Scientist: The target is an AMIN-like domain-containing protein from Nocardiaceae: MPAVPATDVPSPGGGGPTAAVDDVRIEIDADTGIERVVYLFDGSGVPFWKAGYVAEAVPYGGGPTLPVTGRAIMQVDIMGTALPARRLYDTATPLAGPDRSRVTQLFLLPDTRDVNGTTQSFIGLRAEPAQFEIVTVEDPPQLIIEFR

The starting minibinder is: MVKLIEVEDENGNKWYYFAPEEQYKAAVKKLRELYPDVKLSDLYFQYDPKNGWSYLLIPKLDKYLAVSPDLEVVER

Here is the predicted structure of the unmutated complex.
């Protein structure tokens, strides 16, 4: 028997069943120099995510490691995503970072896992940043990684 | 307290969650009791600031561990 009554345990939030990564942007704030990778979601709520530094960009669905340029690779997974309503990007061709950005490129691999519709992404960085923050926004739903 | 926590998986990769560290530790302790073969690299952890609960998702099992603000862990 559970130690906590089942009716008192709240369910996790997250994106709805049709959530999808609608757009990804790499931005530099000209006034502050803050650089952002922004994941914009279709649907309601921000899906579950994780971010981490990895030695290699290994696709969950198989195939060779991706040739991410830079001295560091941040992997960002977004769980429970549907395929986007339209193909906004070529999964084999990375989104290039702006000129002078510490972000070199971003590979986005939607729905690369067998279970739960994970969108995998890899962010190339010229060097590990001294500081970063991860922020979620609810309206519209977004995941934002800020490099300072 | 809620902060950007750094955790290491079985492969030496470092993952970041925005959550109370003690909730993560409680969830992993319970995970190891229930599912000792599940890899940390396969999990997701998220804190809900609206109610103070956190959730350790175990996608391969289609289950999660809910962690109360008082560090009690419930499997769902």
């Amino acid at each position: 028997m559970p130690a906590v009554p089942a009716t008192d345990v709240p369910s996790p939030g997250g994106g709805g069943p049709t959530a999808a990564v609608d757009d990804v942007r790499i931005e530099i704030d000209a006034d502050t120099g803050i650089e952002r990778v922004v994941y914009l979601f279709d649907g309601s709520g921000v899906p579950f995510w994780k971010a981490g530094y990895v030695a290699e960009a290994v696709p969950y669905g198989g195939g060779p490691t991706l040739p991410v340029t830079g001295r560091a690779i941040m992997q960002v997974d977004i769980m429970g995503t549907a395929l986007p309503a339209r193909r906004l990007y070529d999964t084999a061709t990375p989104l290039a970072g702006p000129d002078r950005s510490r972000v070199t490129q971003l590979f986005l691999l939607p729905d690369t896992r067998d279970v739960n519709g994970t969108t995998q992404s890899f962010i190339g960085l010229r060097a590990e940043p001294a500081q970063f923050e991860i922020v979620t926004v609810e309206d519209p739903p977004q995941l934002i990684i800020e490099f300072r | 307290m809620v902060k950007l926590i750094e955790v290491e998986d079985e492969n030496g990769n470092k993952w970041y969650y925005f959550a109370p560290e003690e909730q993560y530790k409680a969830a992993v302790k319970k995970l190891r009791e229930l599912y000792p073969d599940v890899k940390l690299s396969d999990l997701y952890f998220q804190y809900d600031p609206k109610n103070g609960w956190s959730y350790l998702l175990i996608p391969k099992l289609d289950k999660y561990l809910a962690v109360s603000p008082d560090l009690e862990v419930v499997e769902r």

Colleague: All structures and binding effects here are computed predictions, not measurements.

Scientist: In the first trial, does D42T help or hurt?

Colleague: Neither, by prediction. Aspartate and threonine both only graze the target's K50 from this binder loop. The starting design remains the incumbent, the best so far.

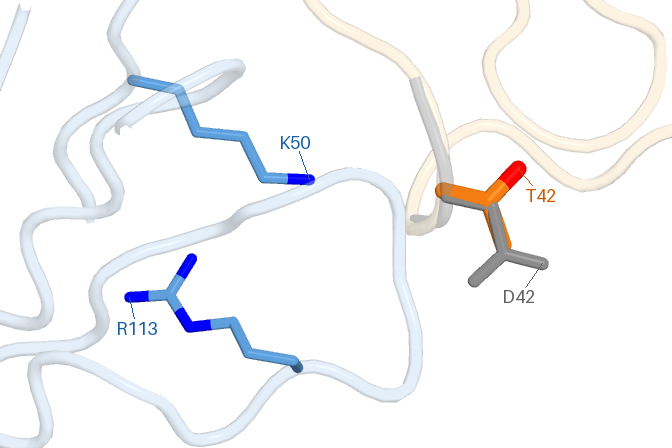
D42T near target K50 and R113, with the old side chain gray, the new one orange and target residues blue. These views use one predicted model apiece and draw its polar contacts as dashes; the text counts only contacts that most of the models share.

Scientist: Is the L4A, Y16A, Y17N variant a weaker or stronger partner for the target?

Colleague: Weaker, the predictions suggest. On the binder's first two strands, position 4 loses target F132 and position 17 loses target K50. A16 keeps its backbone hydrogen bond to target A51 but no longer covers G52 and Y53. Lost packing probably explains the result, though no single substitution can be blamed.

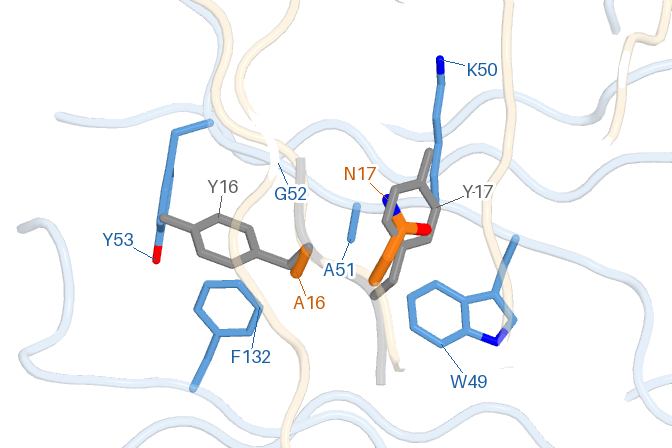
Y16A and Y17N beside target K50, A51, G52, Y53 and F132.

Scientist: Do K14Y, Y17F and L57K disrupt association with the target?

Colleague: No, predicted association is unaffected. Position 14 bonds to target Y53 through its backbone, which tyrosine preserves. On the fourth strand, K57 still lies against target F48 and M79, perhaps using its hydrocarbon stem as leucine would.

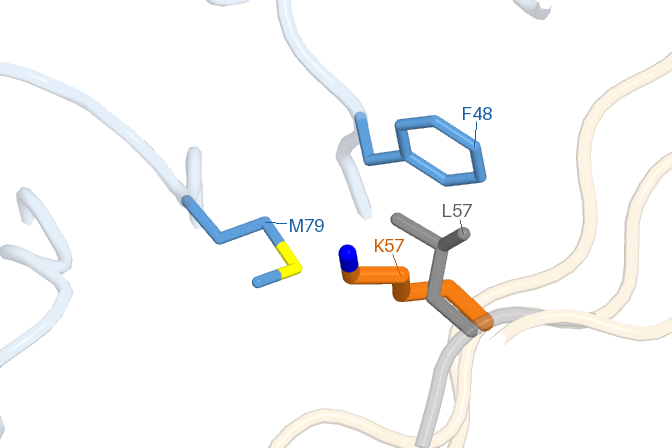
L57K with target F48 and M79.

Scientist: Is the I5F, S41E, Y44L variant worse at binding than the incumbent?

Colleague: Yes, it is predicted to be worse. Position 5 stays off the interface, and E41 keeps the backbone bond to target K50. On the third strand, however, L44 gives up tyrosine's contacts with target W49 and D77, and binder Q46 loses its bond to the W49 backbone. The missing ring is the likeliest cause.

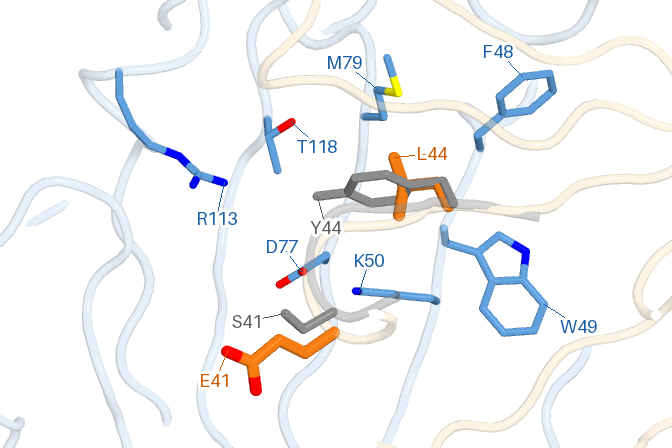
Y44L and S41E near target W49, K50, D77 and M79.

Scientist: Do W15M, Y44F and Q46N help or hurt?

Colleague: Neither, as modelled. F44 cannot hydrogen-bond to target D77, but it retains tyrosine's packing and adds target F48. N46 still bonds to the target's W49 backbone. M15 surrenders most of tryptophan's broad contact, a loss that is either tolerated or offset.

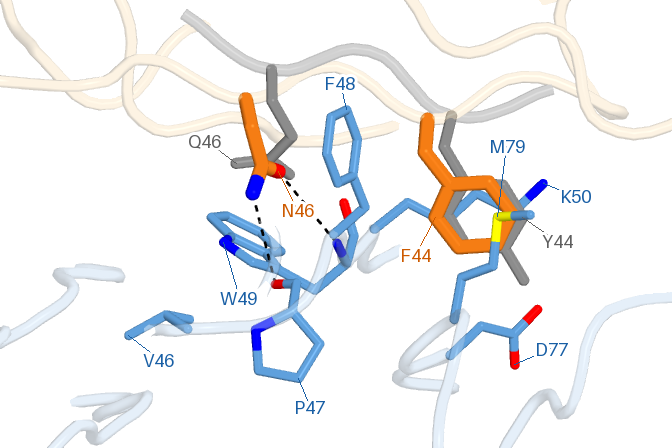
Y44F and Q46N among target F48, W49, K50, D77 and M79.

Scientist: Do L43R, Y44N and Y55F make a weaker or stronger partner?

Colleague: A weaker one is expected. N44 hydrogen-bonds to target K50 but abandons W49 and D77, while F55 lacks the hydroxyl that bonds to the target's P10 backbone. R43 keeps its backbone bond. This again suggests that position 44 needs a ring, although the effects are not separated.

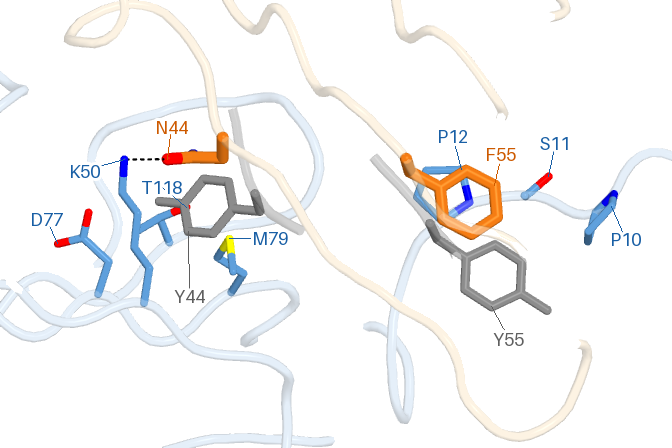
Y44N and Y55F with target P10, P12, K50, D77 and M79.

Scientist: Does W53F disrupt association?

Colleague: No, computed association is about the same. The smaller ring on the fourth strand leaves target V9 but stays against P10, which binder N51 now also touches.

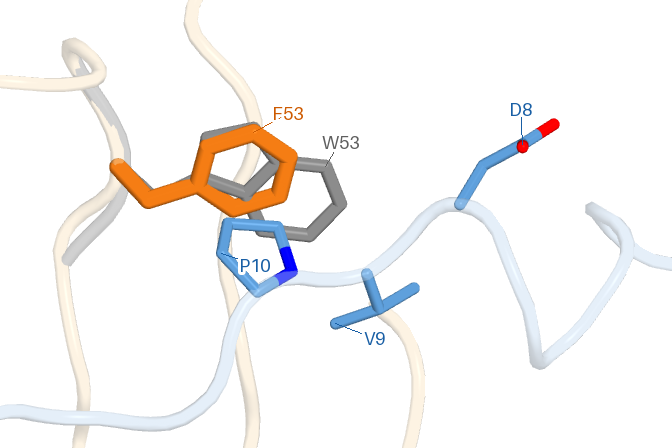
W53F beside target D8, V9 and P10.

Scientist: Is the N13M, P59H, E72I variant worse than the incumbent?

Colleague: No, its predicted binding is equivalent. M13 settles against target V54, I72 reaches target V4, and H59 keeps the loop's contact with target M79. Binder K14 loses its backbone bond to target Y53, possibly cancelling the gains. The starting design is still the incumbent.

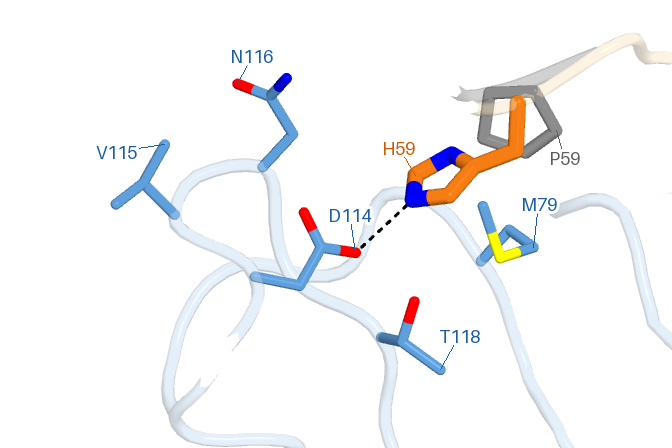
P59H near target M79, D114, V115 and N116.

Scientist: Do L40F, Y44F and L57E help or hurt?

Colleague: They help predicted binding, and all three enter the incumbent. F44 drops the hydrogen bond to target D77 but adds I78 to its packing against W49, K50, D77 and M79. F40 only brushes target K50, and E57 keeps leucine's partners. A more hydrophobic ring may suit position 44, but Y44F also appears in an earlier neutral trial, so the credit belongs to the combination.

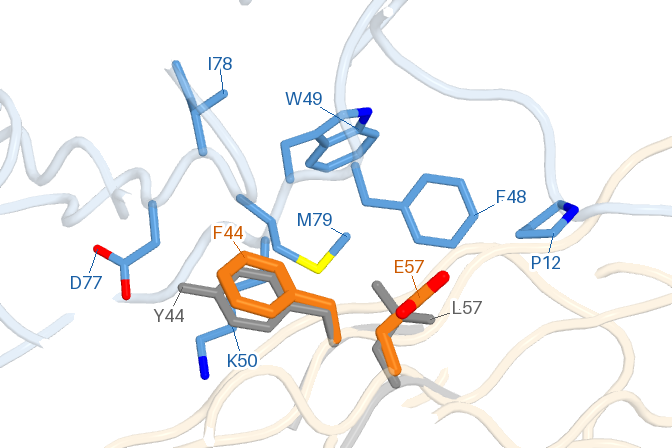
Y44F and L57E among target F48, W49, K50, D77, I78 and M79.

Scientist: On that new incumbent, does Y16F make a weaker or stronger partner?

Colleague: Stronger, according to the prediction, so it is kept. This second-strand residue retains its backbone bond to target A51 and still rests against G52, Y53 and F132. Those unchanged contacts do not explain the gain. Perhaps the site prefers a ring with no hydroxyl to pull out of water.

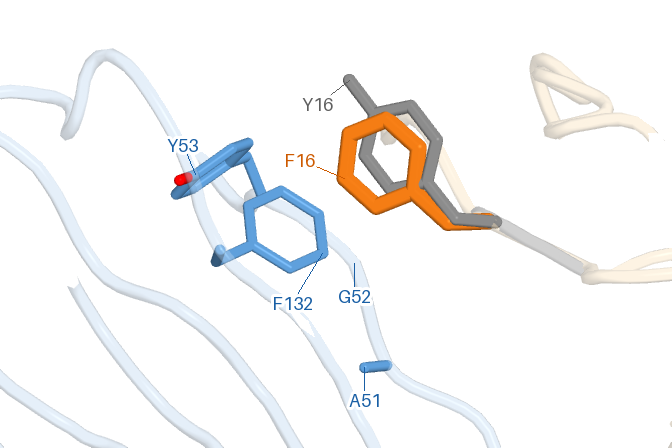
Y16F with target A51, G52, Y53 and F132.

Scientist: Does N13Y disrupt association?

Colleague: Yes, modelled association is disrupted. On the second strand, tyrosine keeps asparagine's contact with target V54 and adds A55, so the contacts offer no clear reason. Touching more of the target does not guarantee a better design.

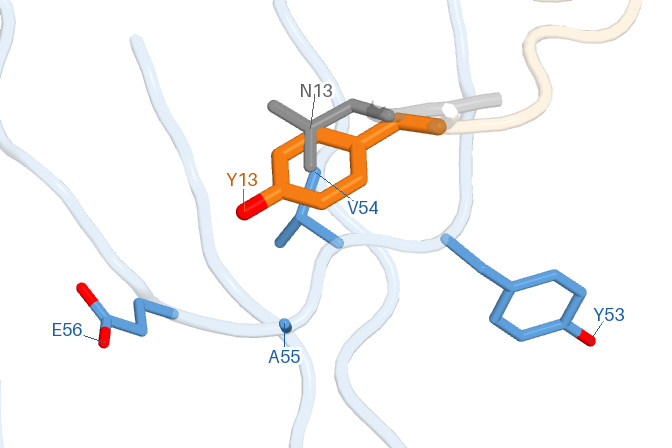
N13Y beside target Y53, V54, A55 and E56.

Scientist: Is the W15T, F16M, A66S variant worse at binding than the incumbent?

Colleague: Yes, it is predicted to be far worse. T15 still meets target K50 but loses A51, G52 and Q75, and M16 also loses target G52. S66 gains a hydrogen bond to the target's P10 backbone while binder Y55 loses its own. Since W15M is tolerated in another combination, removing both neighbouring rings may be what costs so much.

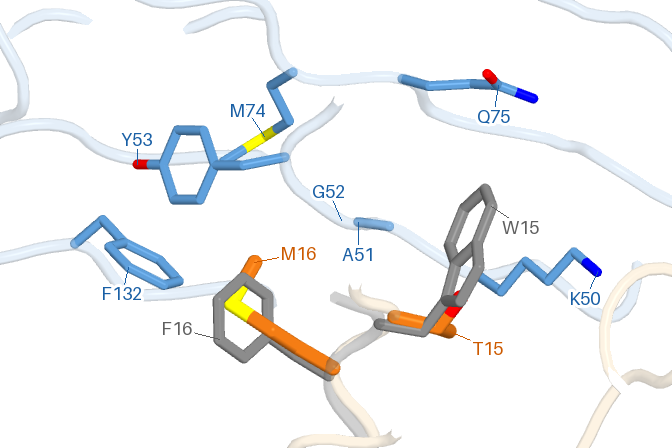
F16M and W15T near target K50, A51, G52, Y53, Q75 and F132.

Scientist: Do Y17H, L43V and E57Y help or hurt?

Colleague: They hurt predicted binding. H17 loses a faint contact with target K50, and binder P59 parts from target M79. V43 keeps its backbone bond to target K50, and Y57 still meets target F48 and M79. These modest shifts do not identify a culprit.

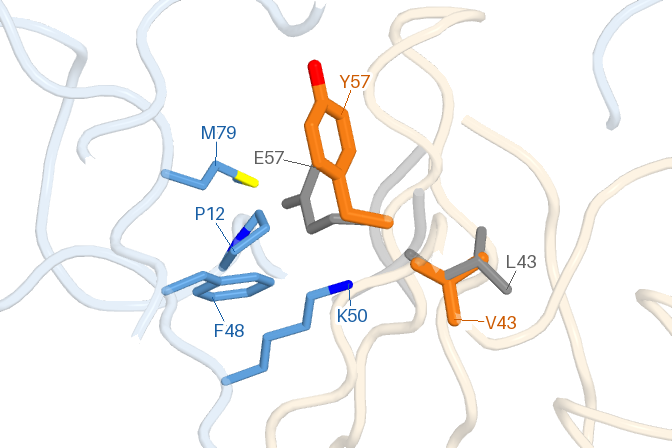
E57Y and L43V with target P12, F48, K50 and M79.

Scientist: Is the F18W, L43I, E57F variant a weaker or stronger partner?

Colleague: Stronger, as computed, and it becomes the incumbent. On the second strand, F18 touches only target W49, whereas the larger W18 also reaches F132 and I134. F57 adds target P12 to F48 and M79, and I43 preserves the backbone bond to target K50. Wider coverage of these hydrophobic patches plausibly helps, though no substitution is tested alone.

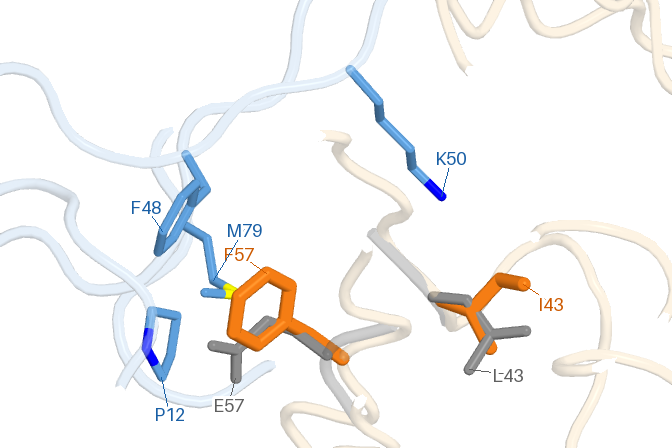
E57F and L43I with target P12, F48, K50 and M79.

Scientist: Does E72Y disrupt association?

Colleague: No, predicted association is essentially unchanged, so E72 stays. This sixth-strand position trades target P2 for A3. The salt bridge between the binder's own K50 and target E138 disappears without evident cost.

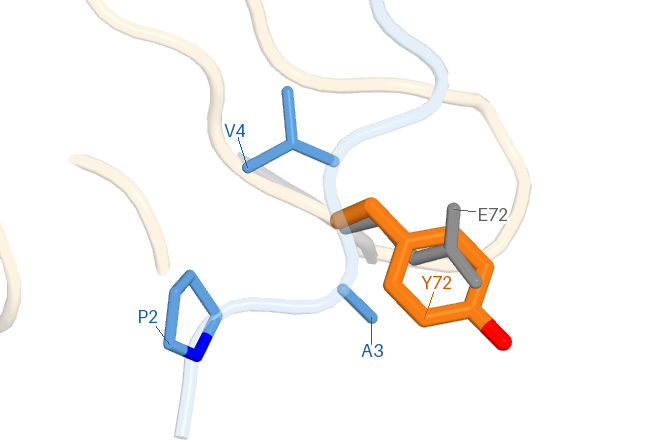
E72Y beside target P2, A3 and V4.

Scientist: Is the S41R variant worse at binding than the incumbent?

Colleague: No, it is predicted to be equivalent, and the incumbent stands. This loop position keeps its backbone hydrogen bond to target K50 and adds one to target Y60. Elsewhere, binder P59 loses its bond to target N116 and the salt bridge to target E138 breaks, so gains and losses may balance.

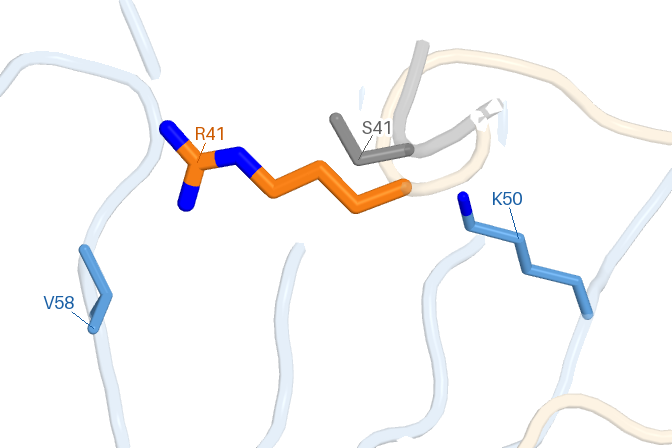
S41R near target K50 and V58.

Scientist: Which design is best overall?

Colleague: The one carrying Y16F, F18W, L40F, L43I, Y44F and L57F relative to the start. It is predicted to bind far better than the starting design, and its interface is modelled with confidence.

Its sequence is: MVKLIEVEDENGNKWFYWAPEEQYKAAVKKLRELYPDVKFSDIFFQYDPKNGWSYLFIPKLDKYLAVSPDLEVVER

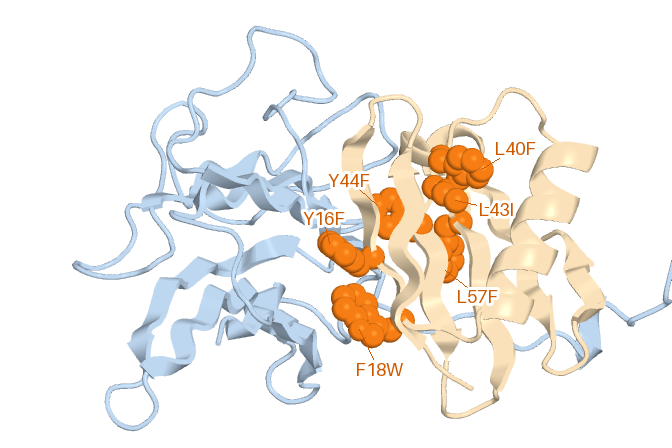
The final complex, with the target pale blue, the binder pale orange and side chains that differ from the start as orange spheres.

Scientist: What does this target want from a binder?

Colleague: The predictions favor a paired strand backed by aromatic side chains. Binder positions 14 and 16 bond backbone to backbone with target Y53 and A51. Phenylalanine at 16 is the best-supported choice, since it improves on tyrosine by itself. Nearby, tryptophan at 15 covers target K50 to G52, and tryptophan at 18 spans target W49, F132 and I134.

They also favor, on evidence from combined substitutions, phenylalanine at 44 against target W49, K50, D77 and M79, and at 57 against target P12, F48 and M79, although 57 also accepts long charged side chains. Binder positions 41 and 43 hold target K50 through their backbones, while rings at binder 53 and 55 line the target's V9 to P12 stretch.

The predictions argue against non-aromatic residues at binder 16 or 44, tyrosine at 13 and, more tentatively, asparagine or histidine at 17. Extra contacts from peripheral positions such as 41 and 72 bring no expected gain in these trials.